# Mutating an antibody Fv against a DUF424 protein

The starting design is an antibody Fv modelled against a DUF424 domain-containing protein from the TACK group.

Target: MMMVEVEVYVKVHHHGKDIVVAVCDEDLLGKTFTDGPLKIEVSERFYGGEKVKVEEAMRIAKRATIANFLGKNSVKYAIKSKIIHKDAVIEVASIPHAQMIKII

Starting design: VH: QVQLVQSGAEVKKPGASVKVSCKASGYFFDASIHHWVRQAPGQGLEWMGYIYPLFGIIKYNEKFKGKATMTSDTSASTAYMELSSLRSDDTAVYYCARGLSLIVRALAYWGQGTTVTVSS VL: DIVMTQSPSTLSASVGDRVTITCKASQSISNKLAWYQQKPGKAPKLLISDATKLQSGVPSRFSGSGSGTEFTLTISSLQPDDFATYFCQQTYGQDLTFGQGTKLEIK

The predicted pose of the binder on its target:
């Protein structure tokens, strides 16, 4: 049985003292989604980093001061990796979204 | 540390417009939800809406649709609220605020407020 | 819209008193209720989130309780610094509605 590899985009941003890690599902990057009058864009500027195995993205996100996740896989694995509590997930145009912030 | 610094007090005539600014520091502006709250003299707090700059999401309290326009400038870490066609009953203190997190929307961080006075 | 109703509108009390302020929601809001203190000319200050969670730097004489539709803010022993107006806010719905406020005055 072939193992299915889950890949996501990960981008690291430095903002003052913060290390911001942006993670989004592979199939979302650069796309626009609508929910009634709401229209959102999954920005390549924020999410458009390297495509990596989801386990690597989680390892990178654990070192962040702020970790931002968009998509079913990105959020699911963030929960499994204990970066995000399941109750901290919201939906943006029916897409799971969550953010971890370390308090220093 | 989280700070929200608002533009100074404004005195306007009826029919004019005003744009209040809210400059954020100490956190990642783009990925935070910014709220606007008004307080008319001697009155309680009224939630006006929010902006989430990362996705360009804006939610208005229906009462303020057509009156308020919320925008942001992520390069300046600044949120704006413009009030149009000002009337005397738009006289109030206008606050910007940020919640504890994306899901805990209790407003933990507040600007100092901007007094807008509309008088003929 | 979820309507938040505070009682009483005005409360007179003395230093050392135990005081309670009640906030009722027009529908269940689970534990999604915040309490604020506001002094004249100042921005509101968050005291309590999620009905019971005391914020950092807030004195332990403040406590919150309740869930569903009825919530209370309690000050166990009133201090001079506690005379202010108090607001509840629901954080459950799409809108973030406030109660009308309770003015706590010195007797």

Numbering runs sequentially along each chain. All structures and binding changes come from a model's predictions of each variant's interface, not from measurement.

The heavy chain makes the contacts. In CDR-H1, heavy F28 rests on target H15, V20 and F46, heavy D30 forms a salt bridge with target R45, and the heavy A31 backbone hydrogen-bonds to target Q99. CDR-H2 covers a largely hydrophobic surface including target I40, L70 and V92, while CDR-H3 reaches target A88, I90, H97 and Q99.

## Heavy I103L

The predicted effect of I103L is to weaken binding. In CDR-H3, isoleucine touches target A88 and I90, whereas leucine keeps only A88. The side chains are equal in size, so shape probably matters here.

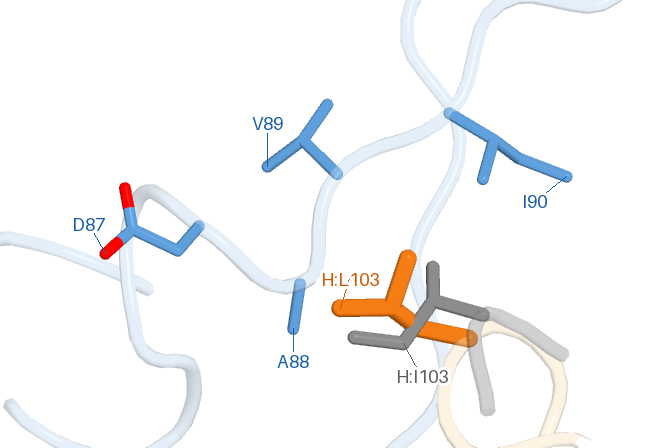
Heavy I103L beside target A88 and I90, with the old side chain gray, the new one orange and target residues blue. Each close-up shows one of several predicted models, with close polar atoms joined by dashes; the text goes by what most predictions agree on, which may be fewer bonds.

## Heavy F55T

The modelled interface after F55T is far less stable. This CDR-H2 phenylalanine lies against target I40, Y47, L70, V92 and H97, and the mutant cannot be placed reliably. Threonine is probably too small and polar for that patch.

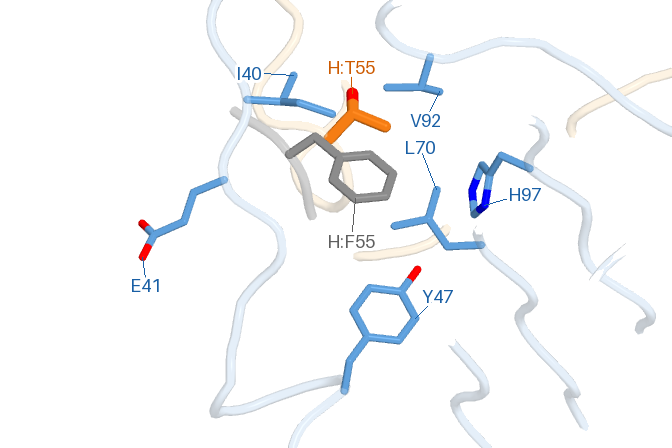
Heavy F55T, superimposed on the earlier pose, among target I40, Y47 and L70.

## Heavy I57Y

If I57Y were made, binding would be expected to stay about the same. Tyrosine keeps isoleucine's contacts with target L38 and I40, loses V92 and hydrogen-bonds to target D35. Gain and loss may cancel, and isoleucine stays.

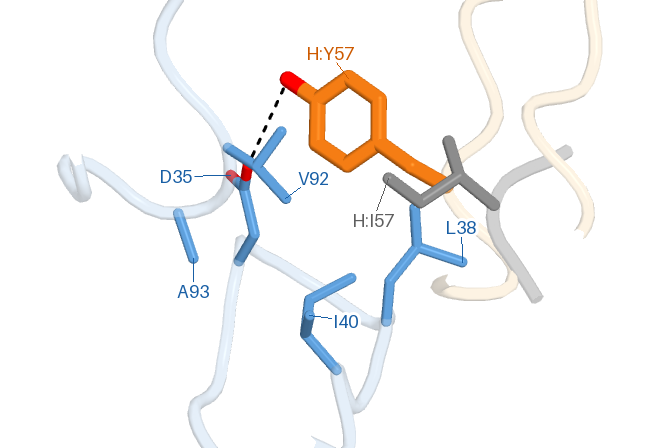
Heavy I57Y near target D35, L38 and I40.

## Heavy D30K and L54H

Carrying D30K and L54H, the binder is predicted to attach far less firmly. No dependable pose emerges. Lysine may repel target R45, the aspartate's partner, and histidine may suit target F46 less than leucine does, but their effects cannot be separated.

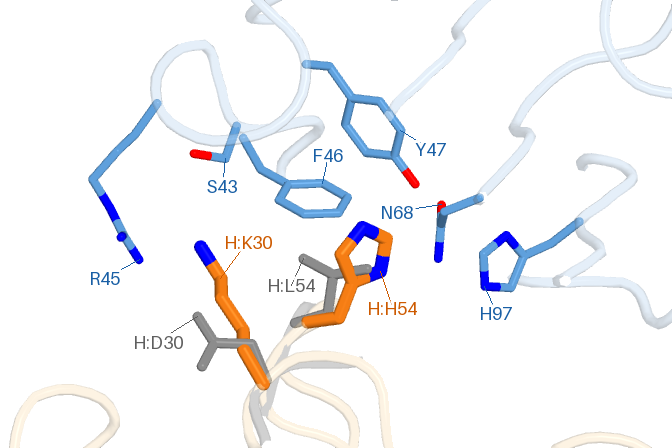
Heavy D30K and L54H, overlaid on the earlier pose, near target R45 and F46.

## Heavy I103A

What I103A does to predicted binding is strengthen it. Alanine keeps target A88 and gives up I90, just as leucine did, so contacts alone do not explain the gain. A smaller side chain may let the loop settle more comfortably. This mutant becomes the best design so far.

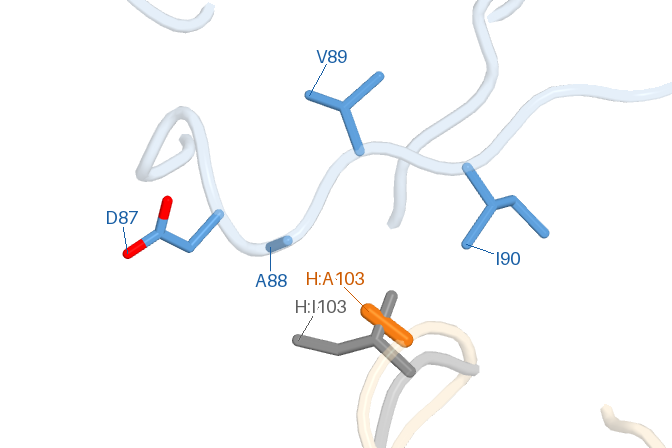
Heavy I103A beside target A88 and I90.

## Heavy F55L

The computed interface after F55L is more stable. Leucine retains target I40, L70 and H97, loses Y47 and V92, and gains a hydrogen bond between its backbone and that of target E41. Heavy I57 also releases target L38, and heavy L102 releases target H97.

Leucine plausibly lets the backbones approach while supplying hydrophobic bulk that threonine lacks. F55L joins I103A in the best design so far.

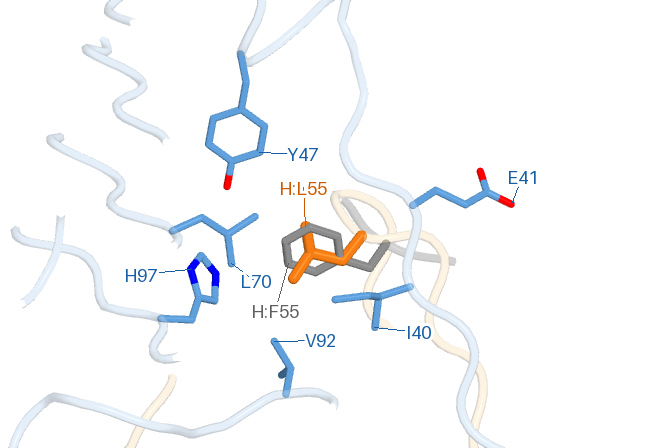
Heavy F55L among target I40, E41 and L70.

## Heavy Y52H

If Y52H were made, binding would be expected to suffer severely. This CDR-H2 tyrosine both leans on target H97 and hydrogen-bonds to it; with histidine, the binder's placement becomes uncertain. The shorter side chain may fail to bridge the gap.

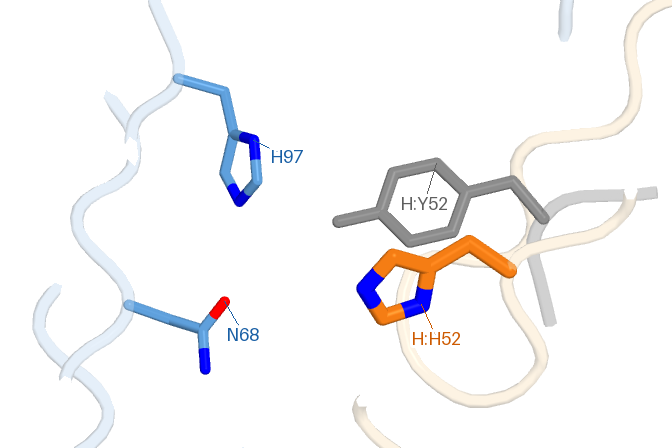
Heavy Y52H near target N68 and H97.

## Heavy A103P

Carrying A103P, the binder is predicted to hold on much less firmly. Proline still touches target A88, but heavy L55 loses target E41 and L70, and heavy I57 loses target I40. New contacts, including a hydrogen bond from heavy Y52 to target N68, do not compensate. Proline's constrained backbone may shift how the whole Fv sits.

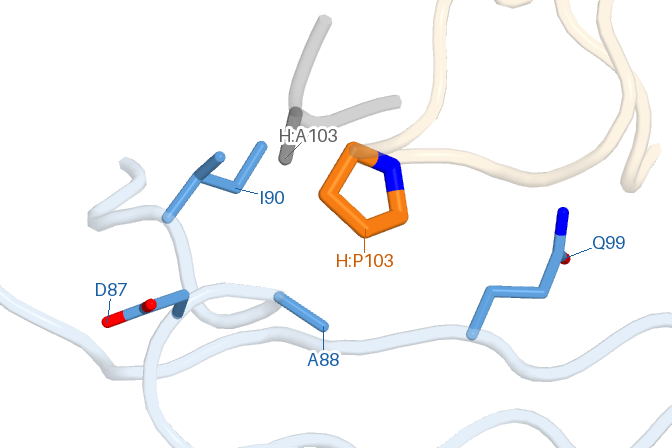
Heavy A103P beside target D87, A88 and I90.

## Heavy Y52F and I57L

The predicted effect of Y52F with I57L is to weaken binding greatly. Phenylalanine stays against target H97 but lacks the hydroxyl for the hydrogen bond, while leucine trades target I40 for L38. Heavy L102 loses target Q99, although heavy D30 and T74 pick up polar contacts with target R45. The missing hydroxyl is a plausible cause, but this mutant does not isolate it.

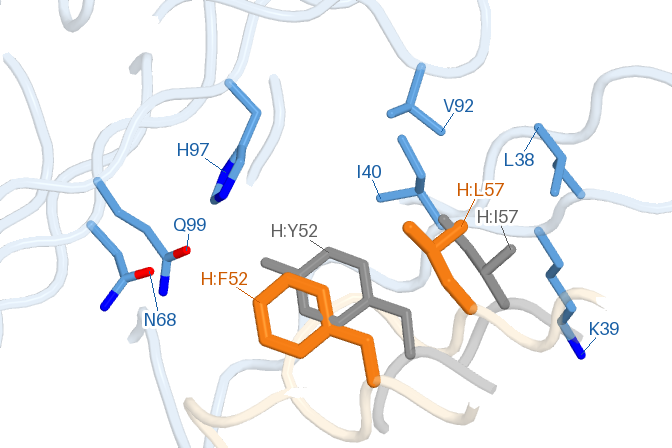
Heavy Y52F and I57L near target L38, I40 and H97.

## Heavy L54P

After L54P, the modelled interface is less stable. Proline keeps leucine's contact with target F46 and adds a backbone hydrogen bond to target S43. Despite further gains nearby, heavy I57 loses target V92, suggesting that proline bends CDR-H2 unfavorably.

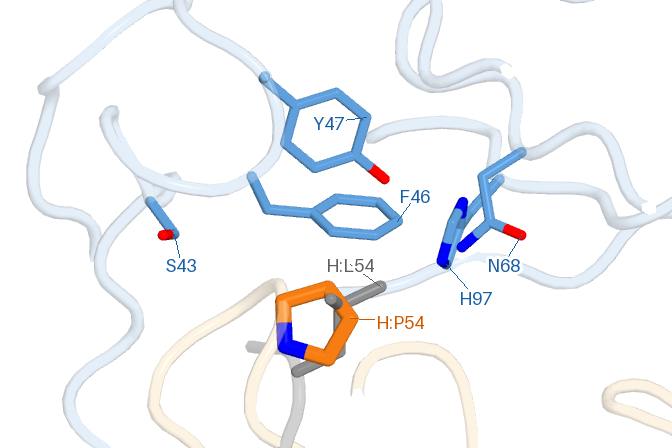
Heavy L54P beside target S43 and F46.

## Heavy A103I

If A103I restored the original residue, predicted binding would be compromised. Isoleucine now touches only target A88, as alanine does. Its extra bulk buys no new partner, which supports a preference for a small residue here.

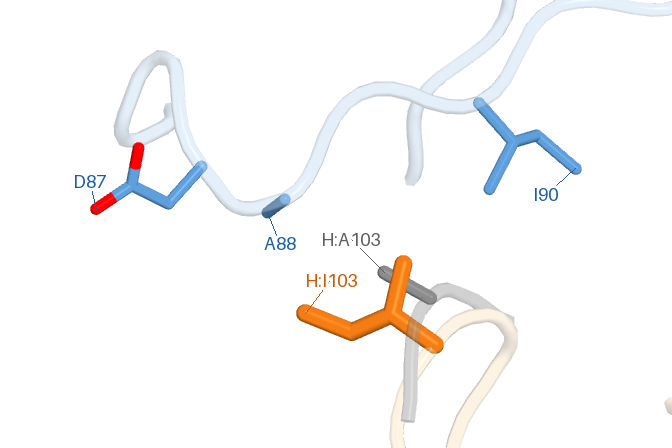
Heavy A103I near target A88 and I90.

## Heavy L54F

With L54F, the binder is expected to attach far less firmly. The ring reaches beyond target F46 to A22, Y47 and N68, but heavy F28 loses target F46 and heavy L102 loses target Q99. The larger residue may win its own contacts by displacing other parts of the interface.

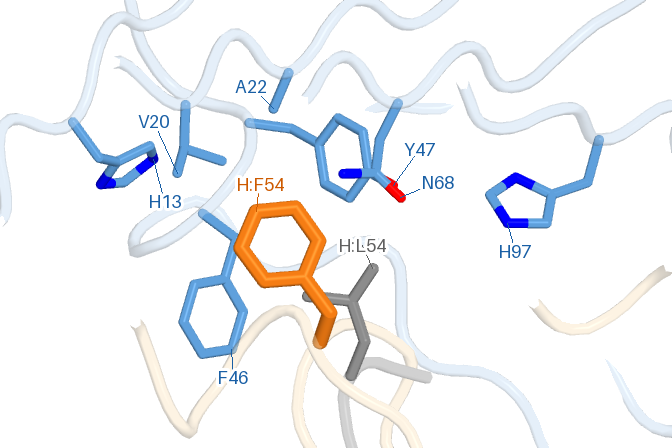
Heavy L54F among target A22, F46, Y47 and N68.

## Heavy F28R

What F28R does to computed binding is weaken it sharply. In the best design so far, the phenylalanine nestles against target H15, V20, F46 and I66. The mutant has no convincing pose, probably because this mostly nonpolar site accommodates a charge poorly.

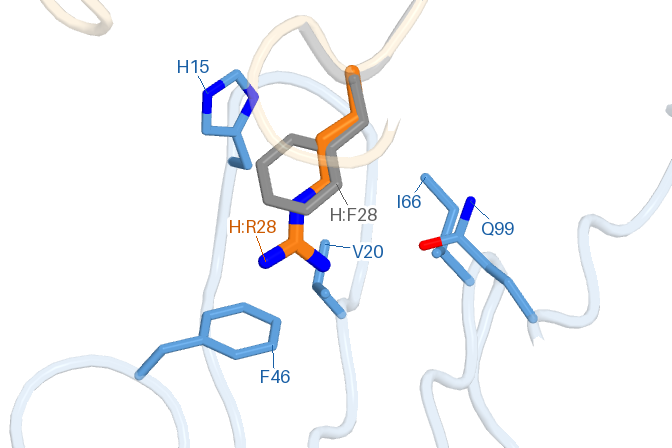
Heavy F28R, superimposed on the earlier pose, near target H15, V20 and I66.

## Heavy F28H and L55P

The predicted interface after F28H and L55P is much less stable. Its geometry is uncertain. Histidine brings polarity to the phenylalanine's hydrophobic site, and proline could disrupt leucine's backbone pairing with target E41. Either or both may be responsible.

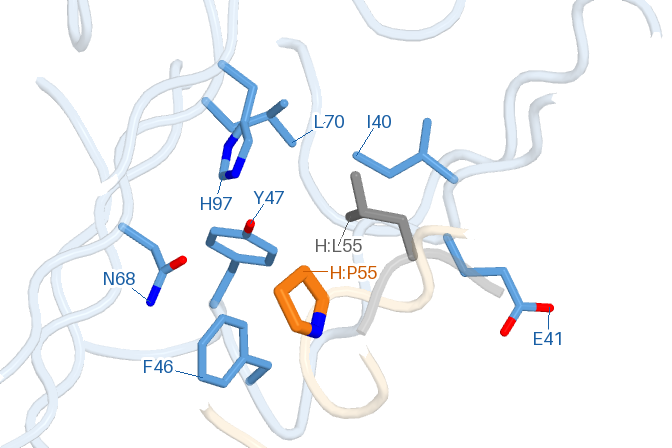
Heavy L55P near target I40, E41 and L70.

## Heavy L55D

If L55D were made, binding would be expected to deteriorate greatly. The mutant yields no trustworthy arrangement. Burying a carboxylate against target I40 and L70, with acidic E41 nearby, is probably costly, in keeping with the threonine result.

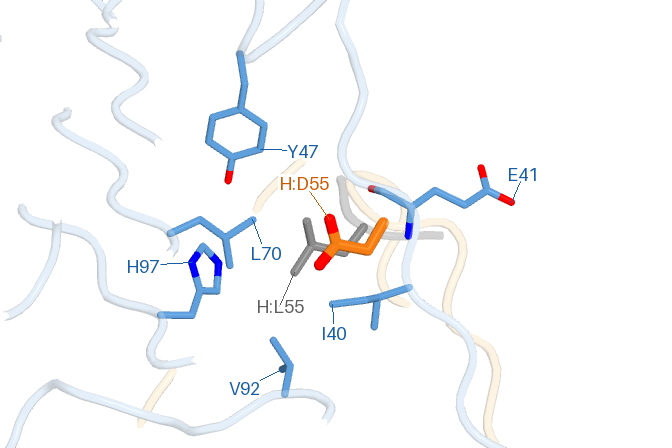
Heavy L55D, overlaid on the earlier pose, among target I40, E41 and L70.

## Heavy F28V and Y52H

Carrying F28V and Y52H, the binder is predicted to attach far more loosely. It cannot be positioned with confidence. Valine offers less surface to target V20 and I66, but Y52H alone already causes a large loss, so valine's share is unknown.

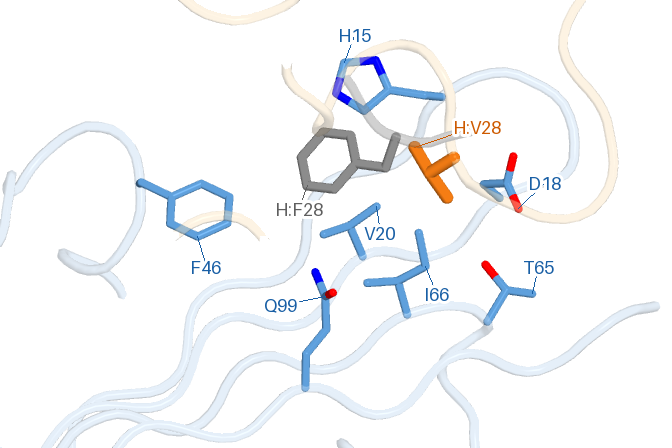
Heavy F28V near target H15, V20 and I66.

## Heavy D30F and A31L

The predicted effect of D30F with A31L is to strengthen binding. In the best design so far, heavy D30 no longer has a steady partner, whereas phenylalanine reaches target F46. Leucine preserves alanine's backbone hydrogen bond to target Q99 and adds packing against F46 and I66.

Heavy F28 exchanges target F46 for D18, heavy L54 gains target Y47, and heavy I57 regains target L38. Fuller hydrophobic coverage around target F46 probably explains the gain, though neither mutation can be credited alone. Both are kept.

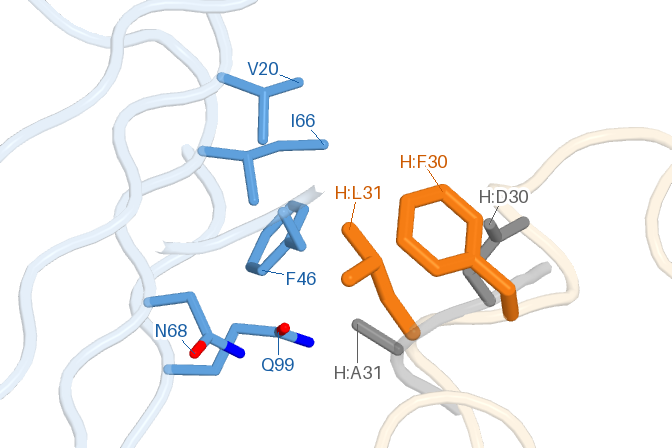
Heavy D30F and A31L beside target F46, I66 and Q99.

## The resulting design

The best design overall carries heavy D30F, A31L, F55L and I103A, with an unchanged light chain. Its interface is modelled with confidence, and its predicted binding is far better than the starting design's.

Final design: VH: QVQLVQSGAEVKKPGASVKVSCKASGYFFFLSIHHWVRQAPGQGLEWMGYIYPLLGIIKYNEKFKGKATMTSDTSASTAYMELSSLRSDDTAVYYCARGLSLAVRALAYWGQGTTVTVSS VL: DIVMTQSPSTLSASVGDRVTITCKASQSISNKLAWYQQKPGKAPKLLISDATKLQSGVPSRFSGSGSGTEFTLTISSLQPDDFATYFCQQTYGQDLTFGQGTKLEIK

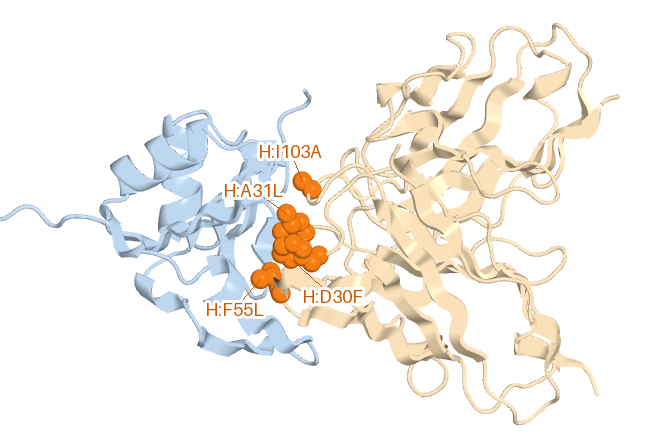
The whole final complex, with the target pale blue, the binder pale orange and the mutated side chains as orange spheres.

## What this target wants from a binder

The predictions favor hydrophobic coverage of two neighboring patches. Around target V20, F46 and I66, they favor phenylalanine at heavy 28, the heavy F30 and L31 pair, and leucine at heavy 54. Around target I40, L70 and V92, they favor leucine at heavy 55 and isoleucine at heavy 57, where tyrosine does about as well in the starting design.

Hydrogen bonds complement this packing, linking heavy Y52 to target H97 and the backbones of heavy 31 and 55 to target Q99 and E41, respectively. Beside target A88, heavy 103 does best as a small alanine.

The predictions argue against charge at heavy 28, small polar or acidic residues at heavy 55, replacing heavy Y52, a bulky ring at heavy 54, and proline at heavy 54 or 103. Additional contacts appear to help only when the rest of the interface can accommodate them.